# Side-chain recognition between a minibinder and a nucleotidyl transferase domain protein

The target was a polymerase nucleotidyl transferase domain-containing protein.

Target sequence: MSKQLDKTNILNYLKEHYFEFKDKYDIDSLYLFGSFARNEQSVDSDVDLLVEFKKTPDLLTFIELEEYLSTLLQSSVDLVPKRKLKAEIRDQILKEAIAI

Starting binder sequence: SMTVAEKKAMLLSNLIKILKQAQKWYNYYLEEYKAAGEKDPEILAILHTIERIMSDWRAVYKQVEKAGTHEALDELEAQIYALNDEMIPIMFN

All structures and outcomes were computed predictions, and none was measured in a laboratory.

## 1. Candidate E31D

In the E31D variant, the binder's predicted hold on the target was essentially unchanged. Glutamate at this helix 1 position only grazed target K86, as did the shorter aspartate. Elsewhere, binder N84 gained packing against target L59, while binder K17 lost packing against target E67. The starting sequence remained the working design.

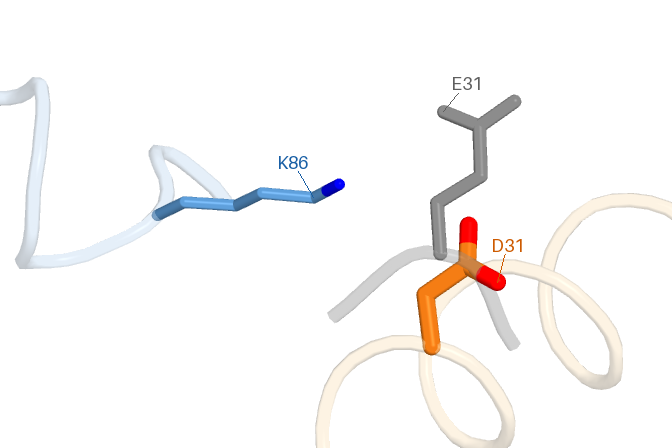
E31D beside target K86, with the old side chain gray, the new one orange and target residues blue. Only one of the repeated predictions is pictured each time, with dashes for its possible hydrogen bonds; a bond that most other predictions lack is treated as absent in the text.

## 2. Candidate K17Y+M91R

With K17Y+M91R, the binder ranked far below the working design in predicted binding. K17 in helix 1 had lain against target I63 and formed a salt bridge with E67, while M91 in helix 3 had rested on target L59 and F62. The variant could not be placed reliably on the target. Putting a charge against hydrophobic residues was a plausible cause, though neither mutation was isolated. Both were dropped.

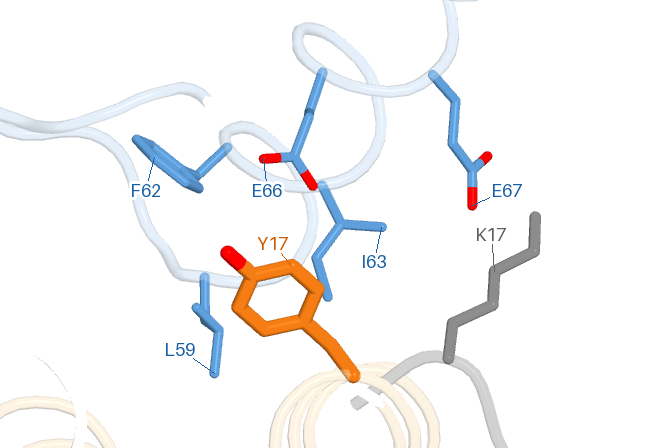
K17Y with target L59, F62, I63, E66 and E67.

## 3. Candidate F92I

The modelled interface after F92I was far less stable. F92, at the end of binder helix 3, had nestled among target F53, T56, P57, F62 and P81. No dependable binding position emerged for the variant, suggesting that the shorter, β-branched isoleucine could not fill this largely nonpolar site. Phenylalanine was retained.

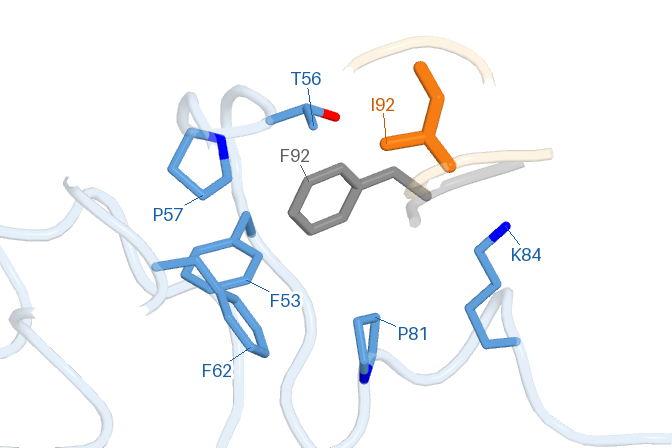
F92I among target F53, T56, P57, F62 and P81.

## 4. Candidate M91L

Once M91L was introduced, the binder was predicted to be neither tighter nor weaker. Methionine had packed against target L59 and F62, whereas leucine only brushed target L59 and K84. A nonpolar residue of similar size apparently sufficed even with lighter contact. The working design kept M91.

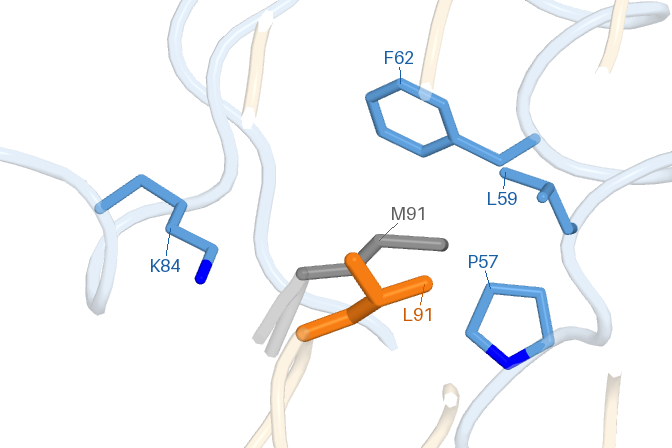
M91L near target P57, L59, F62 and K84.

## 5. Candidate N84G+F92W

When N84G+F92W was applied, binding was expected to persist at about the same strength. Glycine removed a hydrogen bond from binder N84, in helix 3, to the backbone of target L59. Tryptophan kept all of phenylalanine's partners, and its backbone formed a hydrogen bond to target R83. The site thus seemed to accept a larger ring, although the two effects may have offset each other. Neither mutation was adopted.

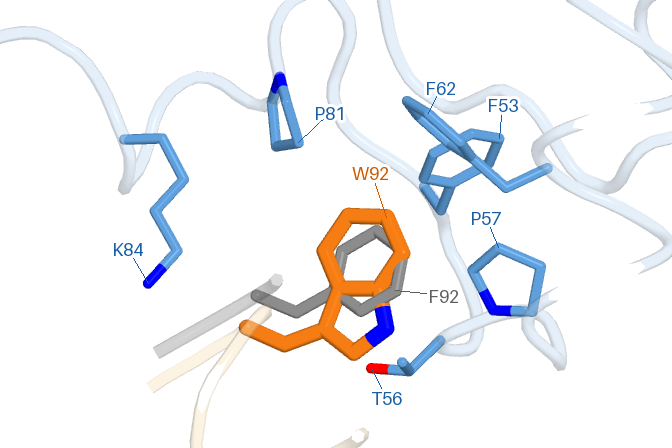
F92W among target F53, T56, P57, F62 and P81.

## 6. Candidate K17G

In the K17G variant, the computed hold on the target stayed about the same. Glycine gave up the salt bridge to target E67 and scarcely reached I63. Meanwhile, binder Q21 gained a hydrogen bond to target E66, and binder N84 and M87 settled against target L59. The salt bridge appeared dispensable, perhaps because these contacts compensated. K17 stayed in the working design.

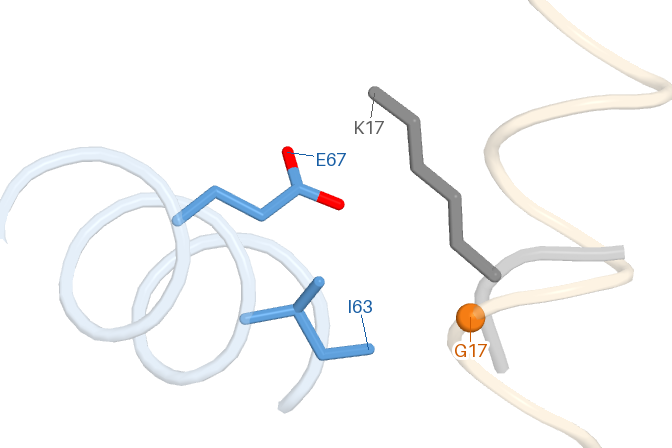
K17G opposite target I63 and E67.

## 7. Candidate Y29H+V60I

With Y29H+V60I, the binder ranked alongside the working design in predicted affinity. In helix 1, histidine turned tyrosine's glancing contact with target K84 into a hydrogen bond. Binder position 60, in helix 2, made no lasting target contact as either residue. The new bond may have been worth little in competition with water, and the pair was set aside.

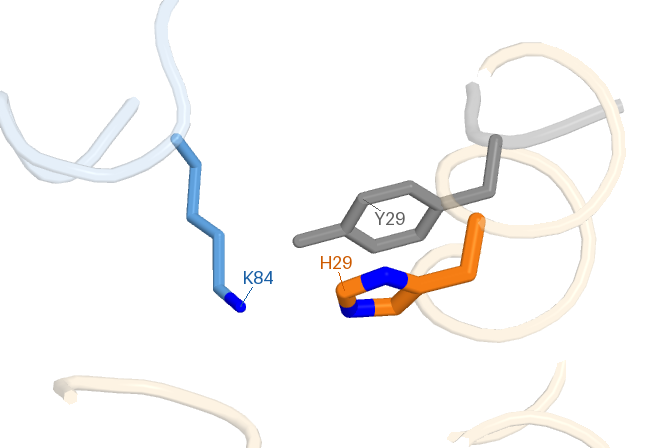
Y29H beside target K84.

## 8. Candidate Y28Q+M91R

The interface after Y28Q+M91R was predicted to be much less stable. Y28 in helix 1 had hydrogen-bonded to the backbone of target K84 and leaned on K86, while binder M91 had covered target L59 and F62. The variant's placement was too uncertain to reveal new contacts. Its resemblance to candidate 2 cast suspicion on the shared arginine, but loss of the tyrosine could also have mattered. Both mutations were discarded.

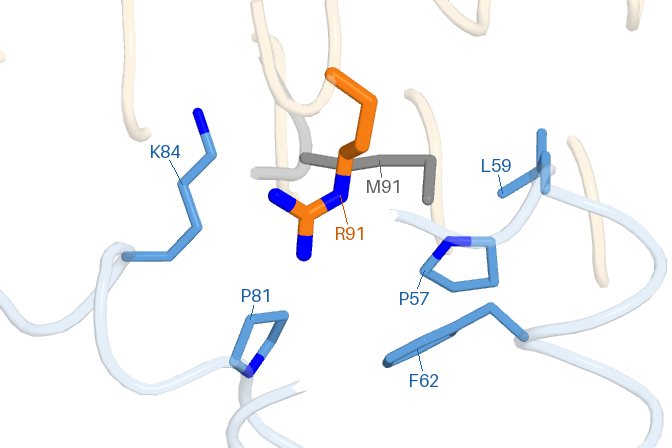
M91R near target P57, L59, F62, P81 and K84.

## 9. Candidate F92Y

Once F92Y was introduced, the design became a weaker binder in the prediction, with no well-defined position on the target. Tyrosine added only a hydroxyl to the ring that had sat among target F53, F62, P81 and their neighbors. That group may have been costly to bury without a suitable hydrogen-bond partner. F92 was kept.

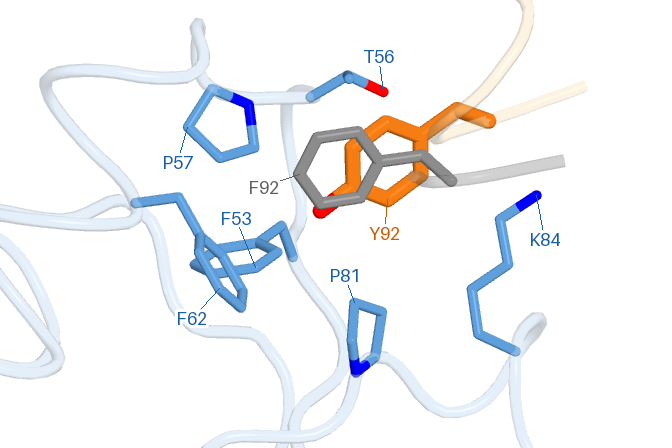
F92Y among target F53, T56, P57, F62 and P81.

## 10. Candidate K17M+Q21H

When K17M+Q21H was applied, the association was expected to weaken. One turn apart on binder helix 1, K17 had engaged target I63 and E67, and Q21 had lain across target L59, F62 and I63. No trustworthy arrangement was obtained for the variant. The earlier tolerance of K17G hinted that histidine was the poorer fit, but methionine could not be cleared. Neither was carried forward.

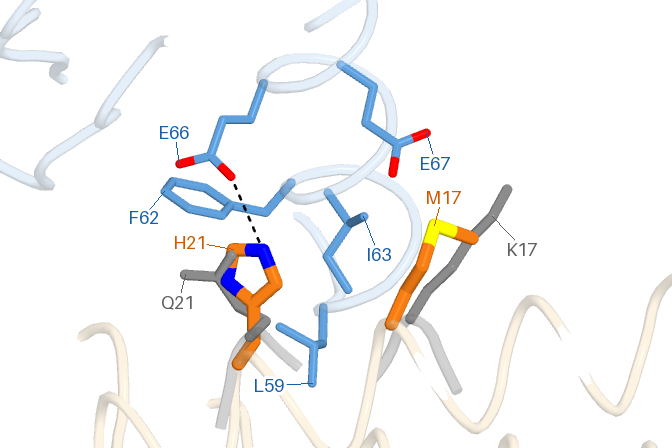
K17M+Q21H facing target L59, F62, I63, E66 and E67.

## 11. Candidate Q21V

In the Q21V variant, the binder's predicted hold was stronger. Valine kept glutamine's packing against target L59 and I63 but no longer reached F62. Binder I18 gained contact with target I63, and binder N84 packed against target L59. In this sequence, a compact nonpolar side chain may have let its neighbors fit the target helix more closely. The variant became the working design.

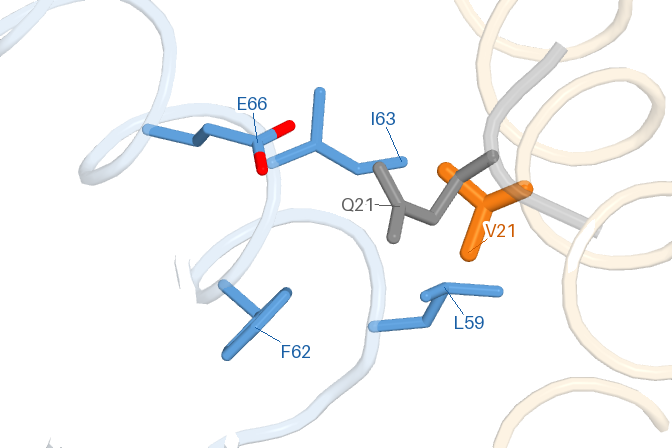
Q21V facing target L59, F62, I63 and E66.

## 12. Candidate E31D+N84G

With E31D+N84G, the binder ranked far above the working design in predicted binding. Binder E31 had by now formed a salt bridge with target K86, which aspartate preserved. Glycine surrendered N84's hydrogen bond and packing with target L59, leaving only a light touch, and binder V21 also lost its packing there.

These contacts did not explain the gain. Each mutation had appeared earlier in a neutral candidate, so the benefit seemed to depend on their combination or the surrounding sequence. Both joined V21 in the working design.

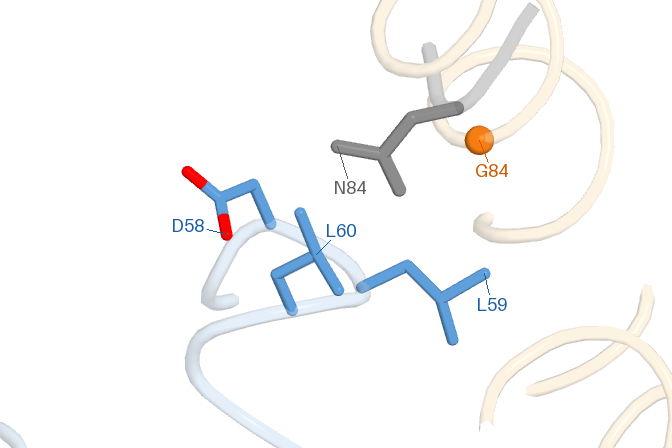
N84G beside target D58, L59 and L60.

## 13. Candidate F92P

The computed interface after F92P was far less stable, and the binder's location became uncertain. Proline probably could not span the site between target F53, F62 and P81 as phenylalanine had, and its constrained backbone may have distorted the end of helix 3. The mutation was rejected.

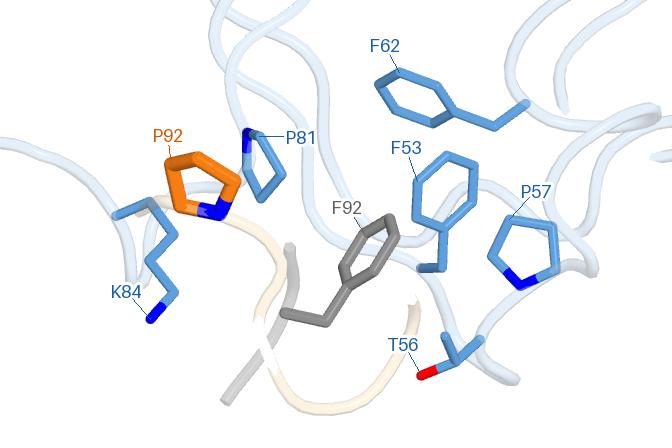
F92P, laid onto the earlier design's pose, among target F53, T56, P57, F62 and P81.

## 14. Candidate F92M

Once F92M was introduced, modelled binding became neither tighter nor weaker. Methionine reached the same target residues as phenylalanine. Binder M87 gained packing against target L59, while binder I18 lost it against target I63. An aromatic ring thus appeared unnecessary if a long, flexible, nonpolar chain could fill the site. The working design retained F92.

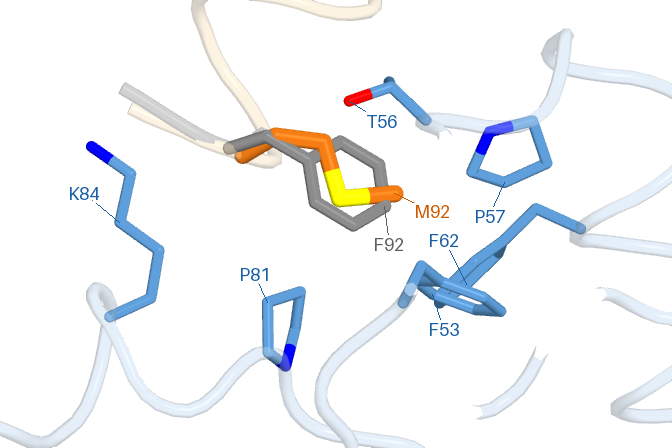
F92M among target F53, T56, P57, F62 and P81.

## 15. Candidate M91F

When M91F was applied, contact with the target was predicted to weaken sharply. The ring kept methionine's packing against target L59 but not F62. Binder Y28 also lost its hydrogen bond to the backbone of target K84, and binder I88 its packing against target L59. Since leucine had been tolerated, the likely difficulty was rigid bulk that disturbed contacts on both helices. M91 stayed.

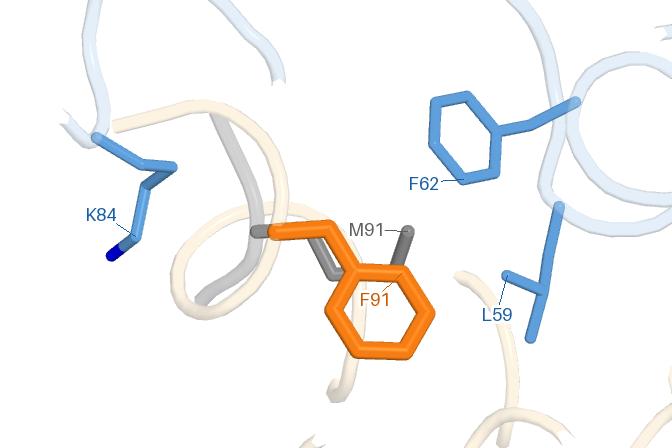
M91F near target L59, F62 and K84.

## 16. Candidate W25E

In the W25E variant, the expected hold on the target was weaker. W25 in helix 1 had rested against target P81 and K84. Glutamate replaced that packing with a salt bridge to K84, and binder E32 no longer lay near the like-charged target E88. These electrostatic gains apparently did not repay the loss of a broad ring against the target's surface, and W25 was retained.

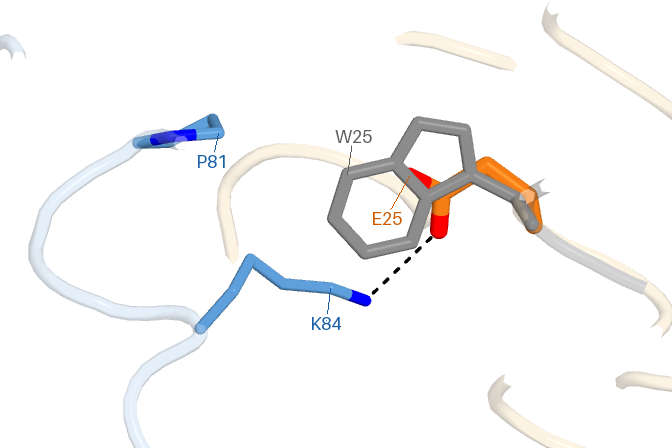
W25E beside target P81 and K84.

## 17. Candidate V21E+E32N

With V21E+E32N, the binder ranked level with the working design in computed affinity. Glutamate extended valine's packing from target I63 to F62 as well, but brought a negative charge near target E66. Farther along helix 1, asparagine removed the like-charge pairing of binder E32 with target E88 and merely skimmed target K86. One repulsion may have been traded for another. The pair was not kept.

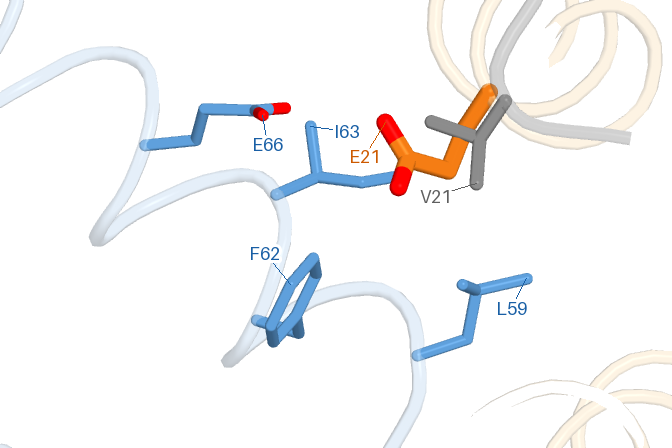
V21E facing target L59, F62, I63 and E66.

## 18. Candidate V21Q

The interface after V21Q was predicted to be more stable. Valine had packed only against target I63, whereas glutamine also reached F62 and hydrogen-bonded to E66 through its neutral amide.

This reversed the preference seen in candidate 11. With D31 and G84 present, valine had lost its packing against target L59, and glutamine made a bond absent from the starting complex, which plausibly shifted the balance. Q21 returned to the working design.

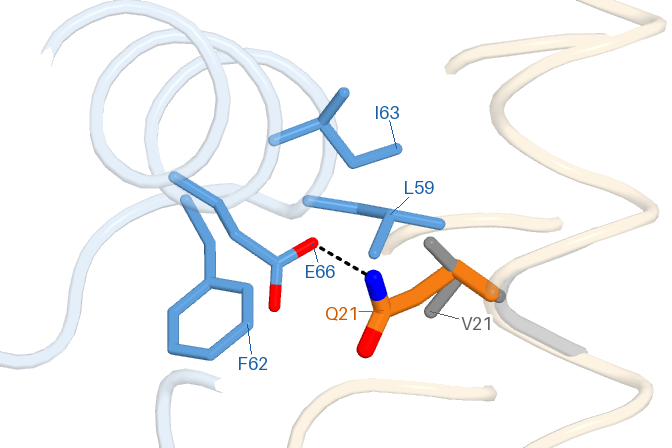
V21Q facing target L59, F62, I63 and E66.

## The resulting design

Candidate 18 was the best overall. It differed from the start only by E31D+N84G, yet its predicted binding was far better, and its interface was modelled with confidence.

Final binder sequence: SMTVAEKKAMLLSNLIKILKQAQKWYNYYLDEYKAAGEKDPEILAILHTIERIMSDWRAVYKQVEKAGTHEALDELEAQIYALGDEMIPIMFN

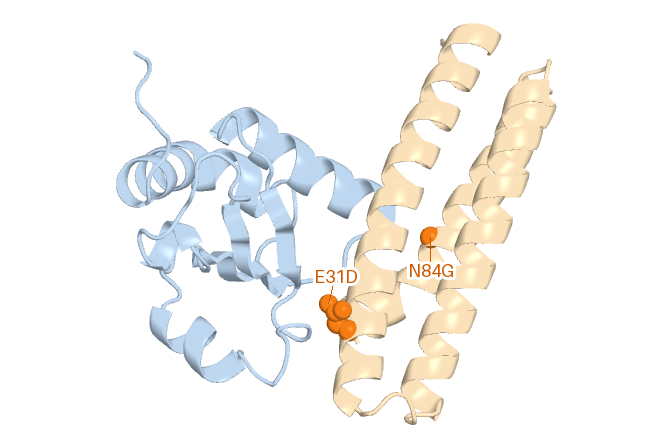
The final complex, with the target pale blue, the binder pale orange and the E31D+N84G positions as orange spheres.

## What the predictions favored

The predictions favored well-fitted nonpolar side chains at the end of binder helix 3. Position 92 suited phenylalanine or methionine against target F53, T56, P57, F62 and P81, and accepted tryptophan alongside N84G. Position 91 suited methionine or leucine beside target L59. Binder N14, I18, W57, Y81, M87 and I88 covered the target's D58 to L60 stretch but were never varied.

On helix 1, the favored design kept the broad ring of W25 against target P81 and K84, with binder Y28 bonded to the K84 backbone. Aspartate at binder position 31 and glycine at 84 were favored as a pair. Position 21 did better as glutamine with that pair and as valine without it, so a preference found in one sequence deserved retesting in another.

The predictions disfavored isoleucine, proline and tyrosine at binder position 92, phenylalanine and probably arginine at 91, glutamate at 25 and possibly histidine at 21. A salt bridge could be lost without evident cost or gained without net benefit. Above all, they favored preserving the shape and nonpolar packing of binder positions 25, 91 and 92.